# A nanobody against a Rid family hydrolase

Let's begin with the surface our nanobody covers on a Rid family hydrolase from Mycobacteriales: one face of a helix, a neighboring strand and loop near the N-terminus, and the C-terminal stretch of the chain.

Here is the target: MFSNARVVGDQFFLSGMHAGGPDGIVGGADPYRQAVEAFRRVRVLTEACGATVADIVVLRIYLTDIADKAAVGRARSEVFTGAAPCSTLVEVSGLVDPGLTVEIEAQGVAHGVRAAGQNIPF

And here is the starting nanobody: QVQLQESGGGLVQAGGSLRLSCAASGSTSSIFVMGWYRQAPGKEREFVAAIFSDGTLRYADSVKGRFTISRDNAKNTVYLQMNSLKPEDTAVYYCAVLDKASGFRLYWGQGTQVTVSS

Predicted starting complex, target first:
């Protein structure tokens, strides 16, 4: 058993998000499309914590093939259009499902739970 | 695959209280966050409160101390107790749930109107 998101004081911590699900992998074998979905899940969890992606401080990105760095980096740049978080991107020997190419872990600092200006969380 | 039904909205004088309910039905076993958002006329939808499956509670600063979120797990129902209501709390209140099994899909209710008169 594990949490998908934890909030401790002002800090939030998200479990690694990927494109997998009961109906298969969103995006199939395409690392860009998998990353877009993984980042969508990061966004929805961040917003459930009362924060926005602008509040993310650290990303850790795990790839199964380092050649996918550019495609995943494109997806990242589409999410973080202002000041970007710290980011580590590394190759790993595998993820929980052999079809997954990317997993994204995030953490950050909520500046208090925002009532106004919080975007539609999804 | 998740359907949400809000209830409990209405008209109330400033300083009064309302309790909103949201019952989830359908494939509810992997819902891990239930919460409330609101949208006033001409404004963007904004976060109000959330309760996580581990019991963690989150509130928008504007409602902290006045609103209390709670859940009845046996009924898959989330509640929002709203006390010390102010005219600026006037909005359509939406229940939302985040479901892990559907790929973290967000499901929305149809909303319930809360109107706080001065």
């Amino acid at each position: 058993m594990f949490s998908n998101a934890r909030v401790v004081g002002d800090q939030f911590f998200l479990s690694g998000m990927h494109a997998g699900g009961p109906d298969g992998i969103v995006g199939g074998a395409d690392p860009y499309r998998q990353a877009v979905e993984a980042f969508r899940r990061v966004r929805v969890l961040t917003e459930a914590c009362g924060a926005t992606v602008a509040d993310i401080v650290v990303l850790r990105i795990y790839l199964t093939d380092i050649a996918d760095k550019a495609a995943v980096g494109r997806a990242r740049s589409e999410v973080f259009t202002g000041a970007a978080p710290c980011s580590t991107l590394v190759e790993v020997s595998g993820l929980v499902d052999p079809g997954l190419t990317v997993e994204i872990e995030a953490q950050g600092v909520a500046h208090g739970v925002r009532a106004a200006g919080q975007n539609i969380p999804f | 695959q998740v359907q949400l039904q809000e209830s409990g909205g209405g008209l109330v004088q400033a300083g009064g209280s309302l309790r909103l309910s949201c019952a989830a039905s359908g494939s509810t076993s992997s819902i891990f966050v239930m919460g409330w958002y609101r949208q006033a006329p001409g404004k963007e939808r904004e976060f109000v409160a959330a309760i996580f499956s581990d019991g963690t509670l989150r509130y928008a600063d504007s409602v902290k101390g006045r609103f209390t979120i709670s859940r009845d797990n046996a009924k898959n129902t989330v509640y929002l107790q709203m006390n010390s209501l102010k005219p600026e709390d006037t909005a359509v209140y939406y229940c939302a749930v985040l479901d892990k099994a559907s790929g973290f899909r967000l499901y929305w209710g149809q909303g319930t109107q809360v109107t706080v008169s001065s």

Every structure and binding outcome we discuss is computed, and none comes from a measurement. Numbering runs sequentially along each chain, without an antibody scheme. Each trial makes substitutions in the best binder so far, the parent sequence, and is compared with it.

## CDR1 and CDR3 beside the helix

We start with F32G in CDR1, and predicted affinity is far lower. The binder's F32 rests against target N4 and L45, bridging loop and helix. Glycine removes that ring and loosens the backbone, either of which could explain why no reliable binding arrangement emerges.

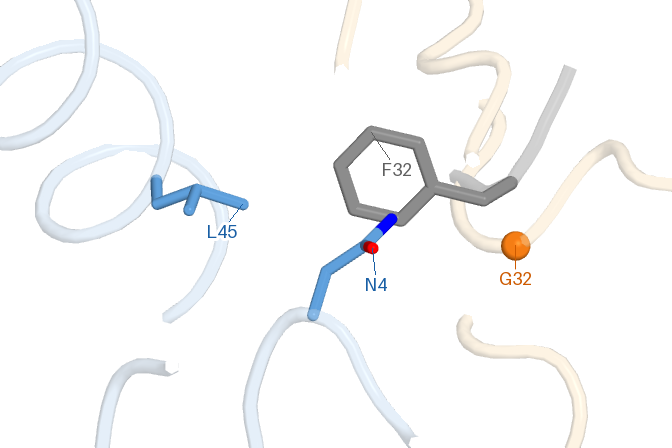
F32G beside target N4 and L45, with the old side chain gray, the new one orange and target residues blue. Each close-up shows one of several predicted models, with close polar atoms joined by dashes; the description keeps to bonds found in a majority of the models.

Next, F104D + L106M in CDR3 scores far below the parent sequence. Binder F104 lies among target N4, M17, R41 and L45, while binder L106 meets target F122. The variant cannot be placed with confidence. Putting a charge in the ring's place is plausibly costly, though the two substitutions are not separated.

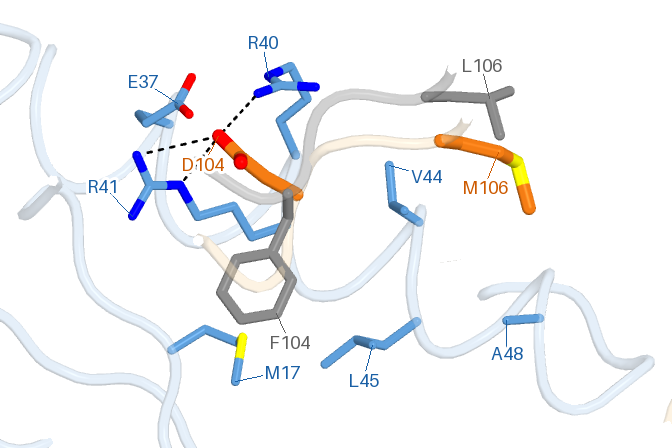
F104D + L106M with target M17, R40, R41, V44 and L45.

With F104Y + R105K, predicted affinity is higher. Tyrosine keeps the packing against target N4, M17 and R41 and the backbone hydrogen bond to R40, and adds a hydrogen bond to N4. Neither residue at binder position 105 makes a lasting contact, so the hydroxyl is the likelier, though unproven, explanation. We carry both substitutions forward.

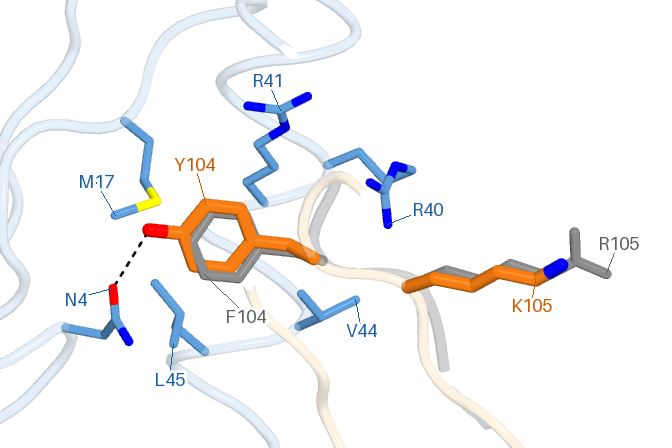
F104Y + R105K with target N4, M17, R40 and R41.

## CDR2 and the N-terminal strand

F52D + S102I is expected to be a far weaker binder. In the parent sequence, F52 covers target A48 and C49, while S102 only grazes target P22. The variant has no dependable placement. Aspartate seems poorly suited to that nonpolar end of the helix, but the isoleucine may also contribute.

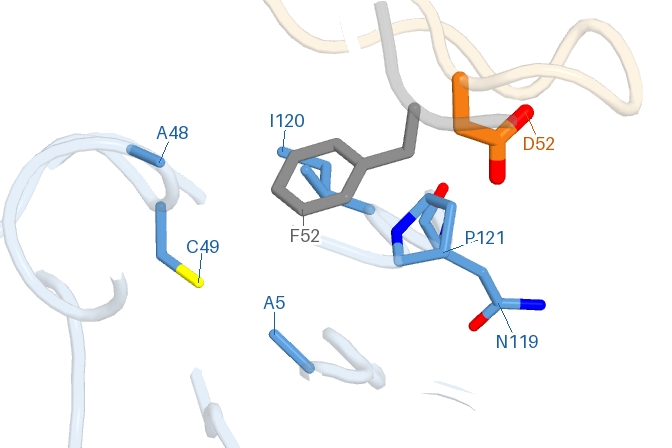
F52D with target A5, A48 and C49.

Now take R58Q + K100T, which scores far below the parent sequence. Binder R58 lies against target V7 and C49 and hydrogen-bonds to the backbone of G9 and C49; the shorter glutamine hardly reaches V7 and C49. Binder T100 settles against target N4, and binder F32 gains target A5, apparently without making up the loss.

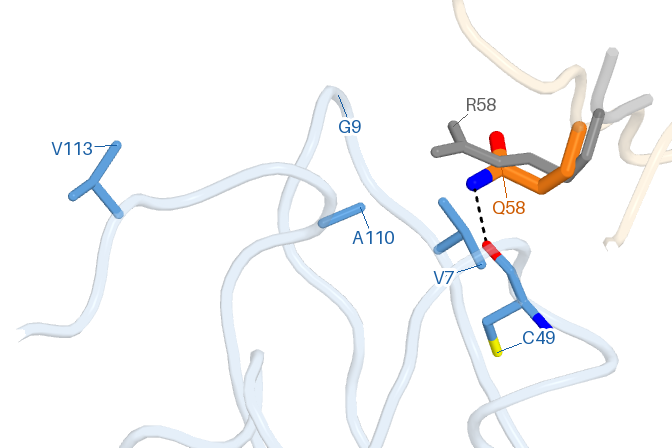
R58Q with target V7, G9 and C49.

For F32Y + K100T, predicted affinity is about unchanged. Tyrosine preserves the ring's packing and hydrogen-bonds to the backbone of target N4 and A5, while threonine just brushes N4. However, the salt bridge from binder D54 to target R6 disappears, so gains and losses may cancel. We keep the parent sequence, with more reason to suspect R58Q in the previous trial.

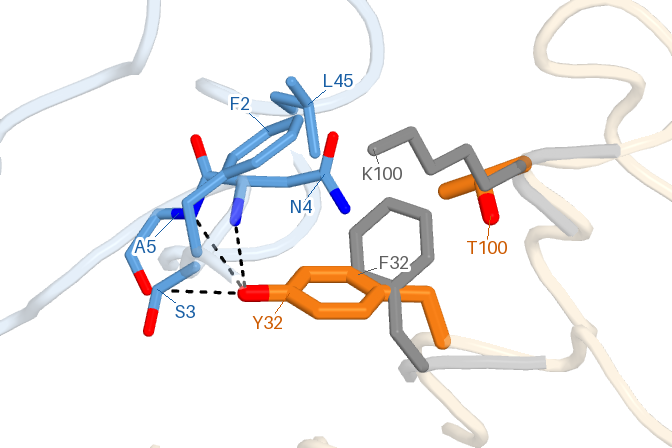
F32Y + K100T with target F2, N4, A5 and L45.

## The CDR3 tip and the interface edges

S102Y + Y104E gives a far lower predicted affinity, and no convincing complex forms. Binder S102 has only a glancing contact with target P22, whereas Y104 supplies both packing and hydrogen bonds. You might expect glutamate to suit target R40 and R41, but this pair suggests that charge cannot stand in for the ring.

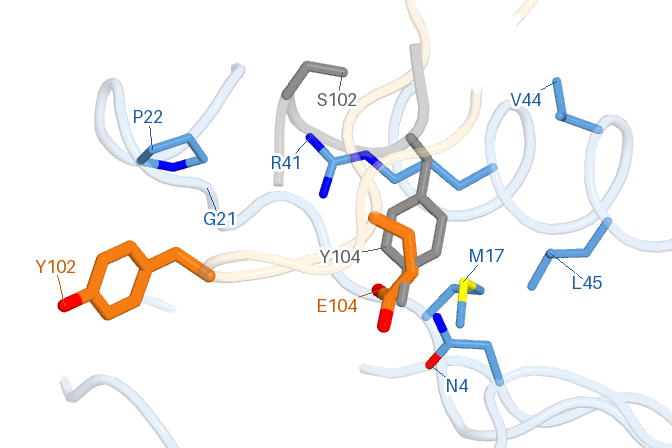
S102Y + Y104E with target N4, M17, P22 and R41.

On its own, G103R scores far below the parent sequence. The backbone of binder G103 hydrogen-bonds to target R40, and with arginine the binder's placement becomes uncertain. A long, positive side chain probably fits badly near target R40 and R41, or the loop may need glycine's flexibility.

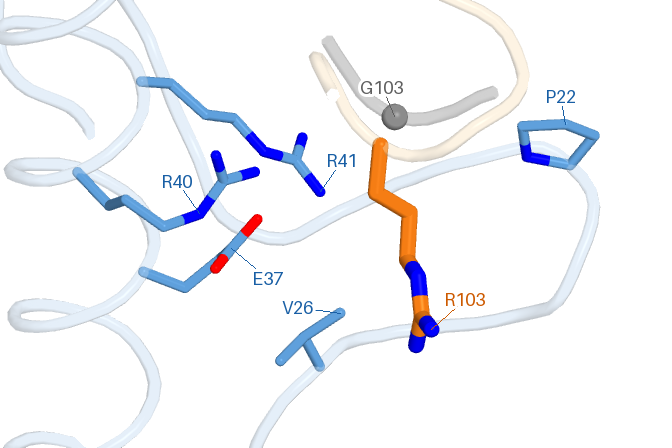
G103R with target E37, R40 and R41.

Over in CDR2, S53D scores about level with the parent sequence and is not kept. Neither serine nor aspartate holds a contact with the target here, which may explain why the charge is tolerated.

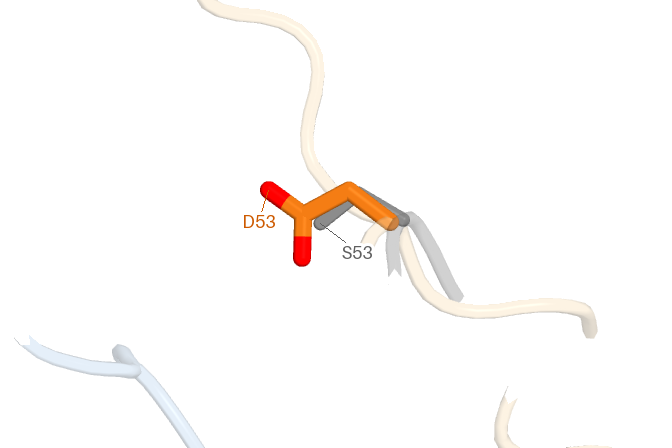
S53D, with no target residue near enough to draw.

Y104P is expected to be a much weaker binder, and its position on the target is unresolved. Proline removes the ring lying against target N4, M17 and R41, along with the hydroxyl. It also constrains a backbone that hydrogen-bonds to target R40, so both packing and loop shape may suffer.

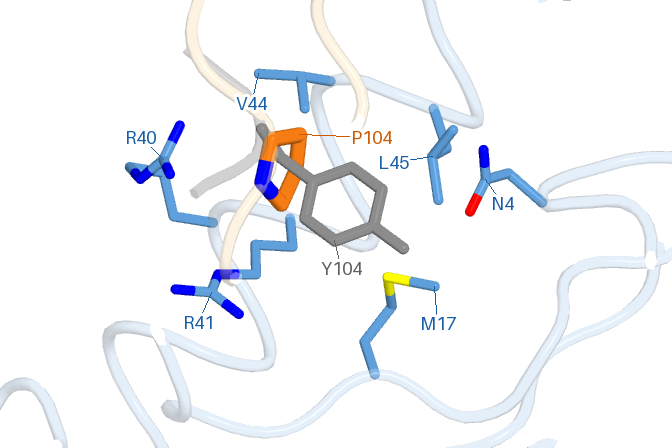
Y104P laid onto the parent sequence's pose, with target N4, M17, R40 and R41.

K100R leaves predicted affinity essentially where it is. Arginine lies against target F2 and N4, which lysine only skims, yet the closer contact brings no evident benefit. The parent sequence stays.

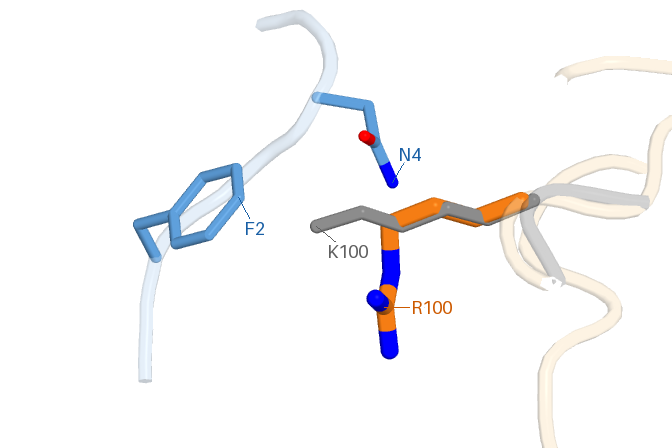
K100R with target F2 and N4.

Then comes L106I, which scores on a par with the parent sequence. Binder L106 has no persistent target contact at this stage, and isoleucine reaches target V44. That added hydrophobic contact seems to matter little, and we leave it behind.

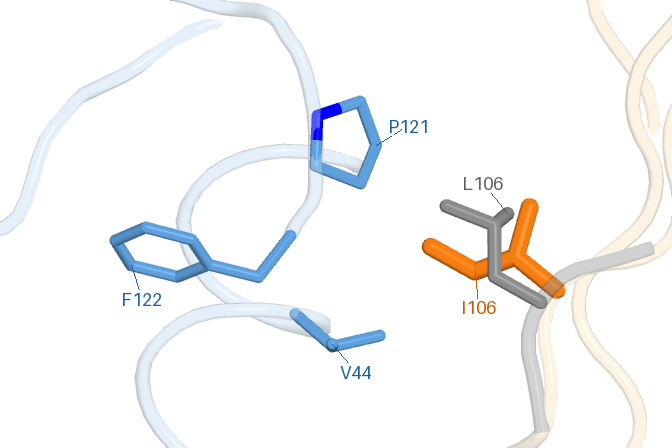
L106I with target V44, P121 and F122.

At the same position, L106Q is expected to be a stronger binder, and it becomes the parent sequence. Glutamine merely brushes target V44, and the salt bridge between binder D54 and target R6 is lost. The contacts do not explain this gain.

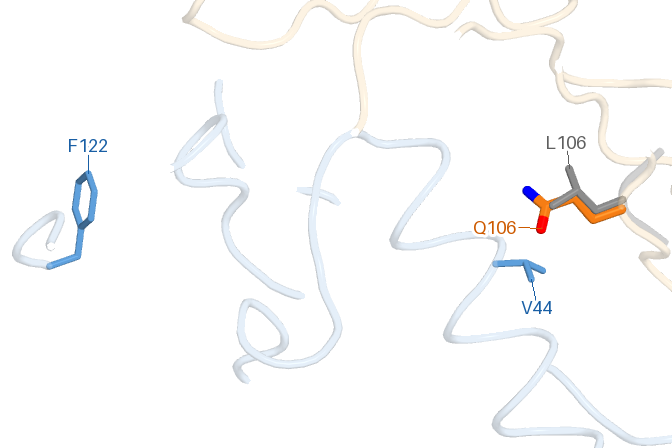
L106Q with target V44 and F122.

## Binder position 58 and its surroundings

With R58S + Y104T, predicted affinity is far lower. Serine replaces an arginine that reaches target V7 and C49, and threonine replaces the ring among target N4, M17, R41 and L45. No trustworthy complex emerges, and with both side chains shortened we cannot apportion the loss.

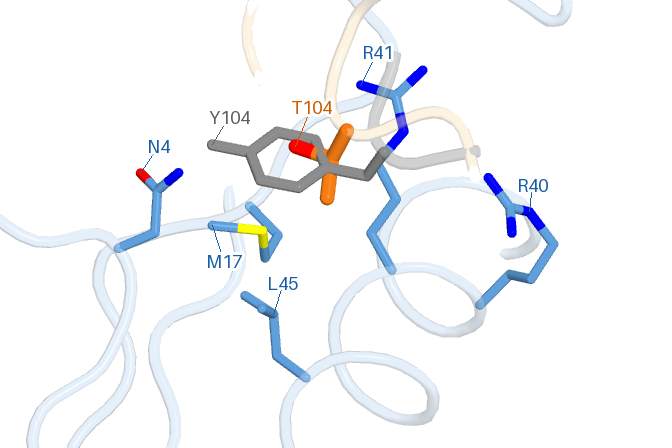
Y104T with target N4, M17, R40, R41 and L45.

V33T + R58L scores above the parent sequence, and both substitutions are kept. Threonine touches target A48 more lightly than valine does. Leucine gives up arginine's hydrogen bond to the backbone of target C49, but keeps the packing against V7 and C49 and extends it to V113, R114 and A115.

Notice that the whole binder shifts. Its Y37 now hydrogen-bonds to the backbone of target E47, its F47 meets target V113, and its L57 pairs backbone to backbone with target A116, while its G103 loses a hydrogen bond to target R41. Leucine may allow a closer fit along the C-terminal strand, although neither substitution is tested alone.

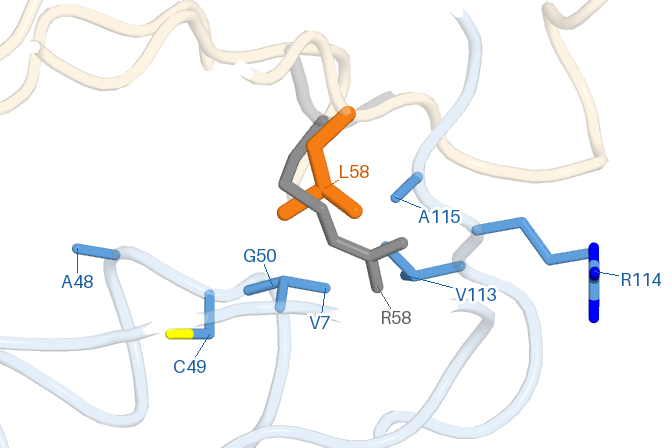
R58L with target V7, C49, V113, R114 and A115.

For L57I + L58R, predicted affinity is far lower. Arginine hydrogen-bonds to the backbone of target G9 and C49 but lacks leucine's contacts with V113 through A115. Isoleucine loses the backbone bond to target A116 and the packing against G117 and N119.

The binder shifts again: its F47 leaves target V113, and its Y59 leaves target R114 and A116. New contacts from binder F32 to target A5 and binder K100 to target N4 apparently cannot compensate. We can infer that the strand pairing matters, but either substitution could disrupt it.

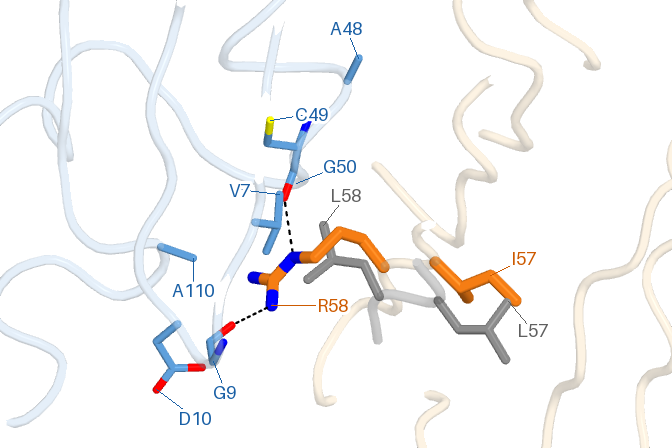
L57I + L58R with target V7, G9 and C49.

## The whole interface

The best design is the one produced by the V33T + R58L trial. Altogether it carries V33T + R58L + F104Y + R105K + L106Q, and it scores far above the starting nanobody, with a confidently predicted interface.

Here is its sequence: QVQLQESGGGLVQAGGSLRLSCAASGSTSSIFTMGWYRQAPGKEREFVAAIFSDGTLLYADSVKGRFTISRDNAKNTVYLQMNSLKPEDTAVYYCAVLDKASGYKQYWGQGTQVTVSS

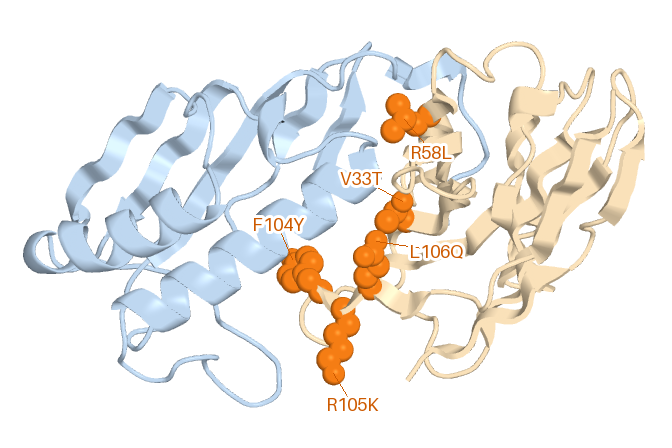
The final complex, with the target pale blue, the binder pale orange and side chains that differ from the start as orange spheres.

So what does this target want? Around target N4 and L45, the predictions favor aromatic rings at binder positions 32 and 104. Phenylalanine or tyrosine appears acceptable at 32, and the best design uses tyrosine at 104 to hydrogen-bond to target N4. Glycine is favored at binder position 103, beside target R40, and a nonpolar ring at 52 appears to suit target C49.

Along the target's C-terminal stretch, the predictions favor leucines at binder positions 57 and 58, with the backbones of binder L57 and Y59 paired to target A116 and R114. Binder G55 and S53 extend that backbone bonding to target N119 and F122, and binder D54 again forms its salt bridge with target R6. At binder position 106, glutamine is preferred, for reasons that remain unclear.

The predictions disfavor designs that strip the binder's rings at 32, 52 or 104, put arginine at 103, or place a shorter polar residue in arginine's place at 58, though several of these lessons rest on paired substitutions. And as K100R and L106I show us, an extra contact at the edge need not raise predicted affinity.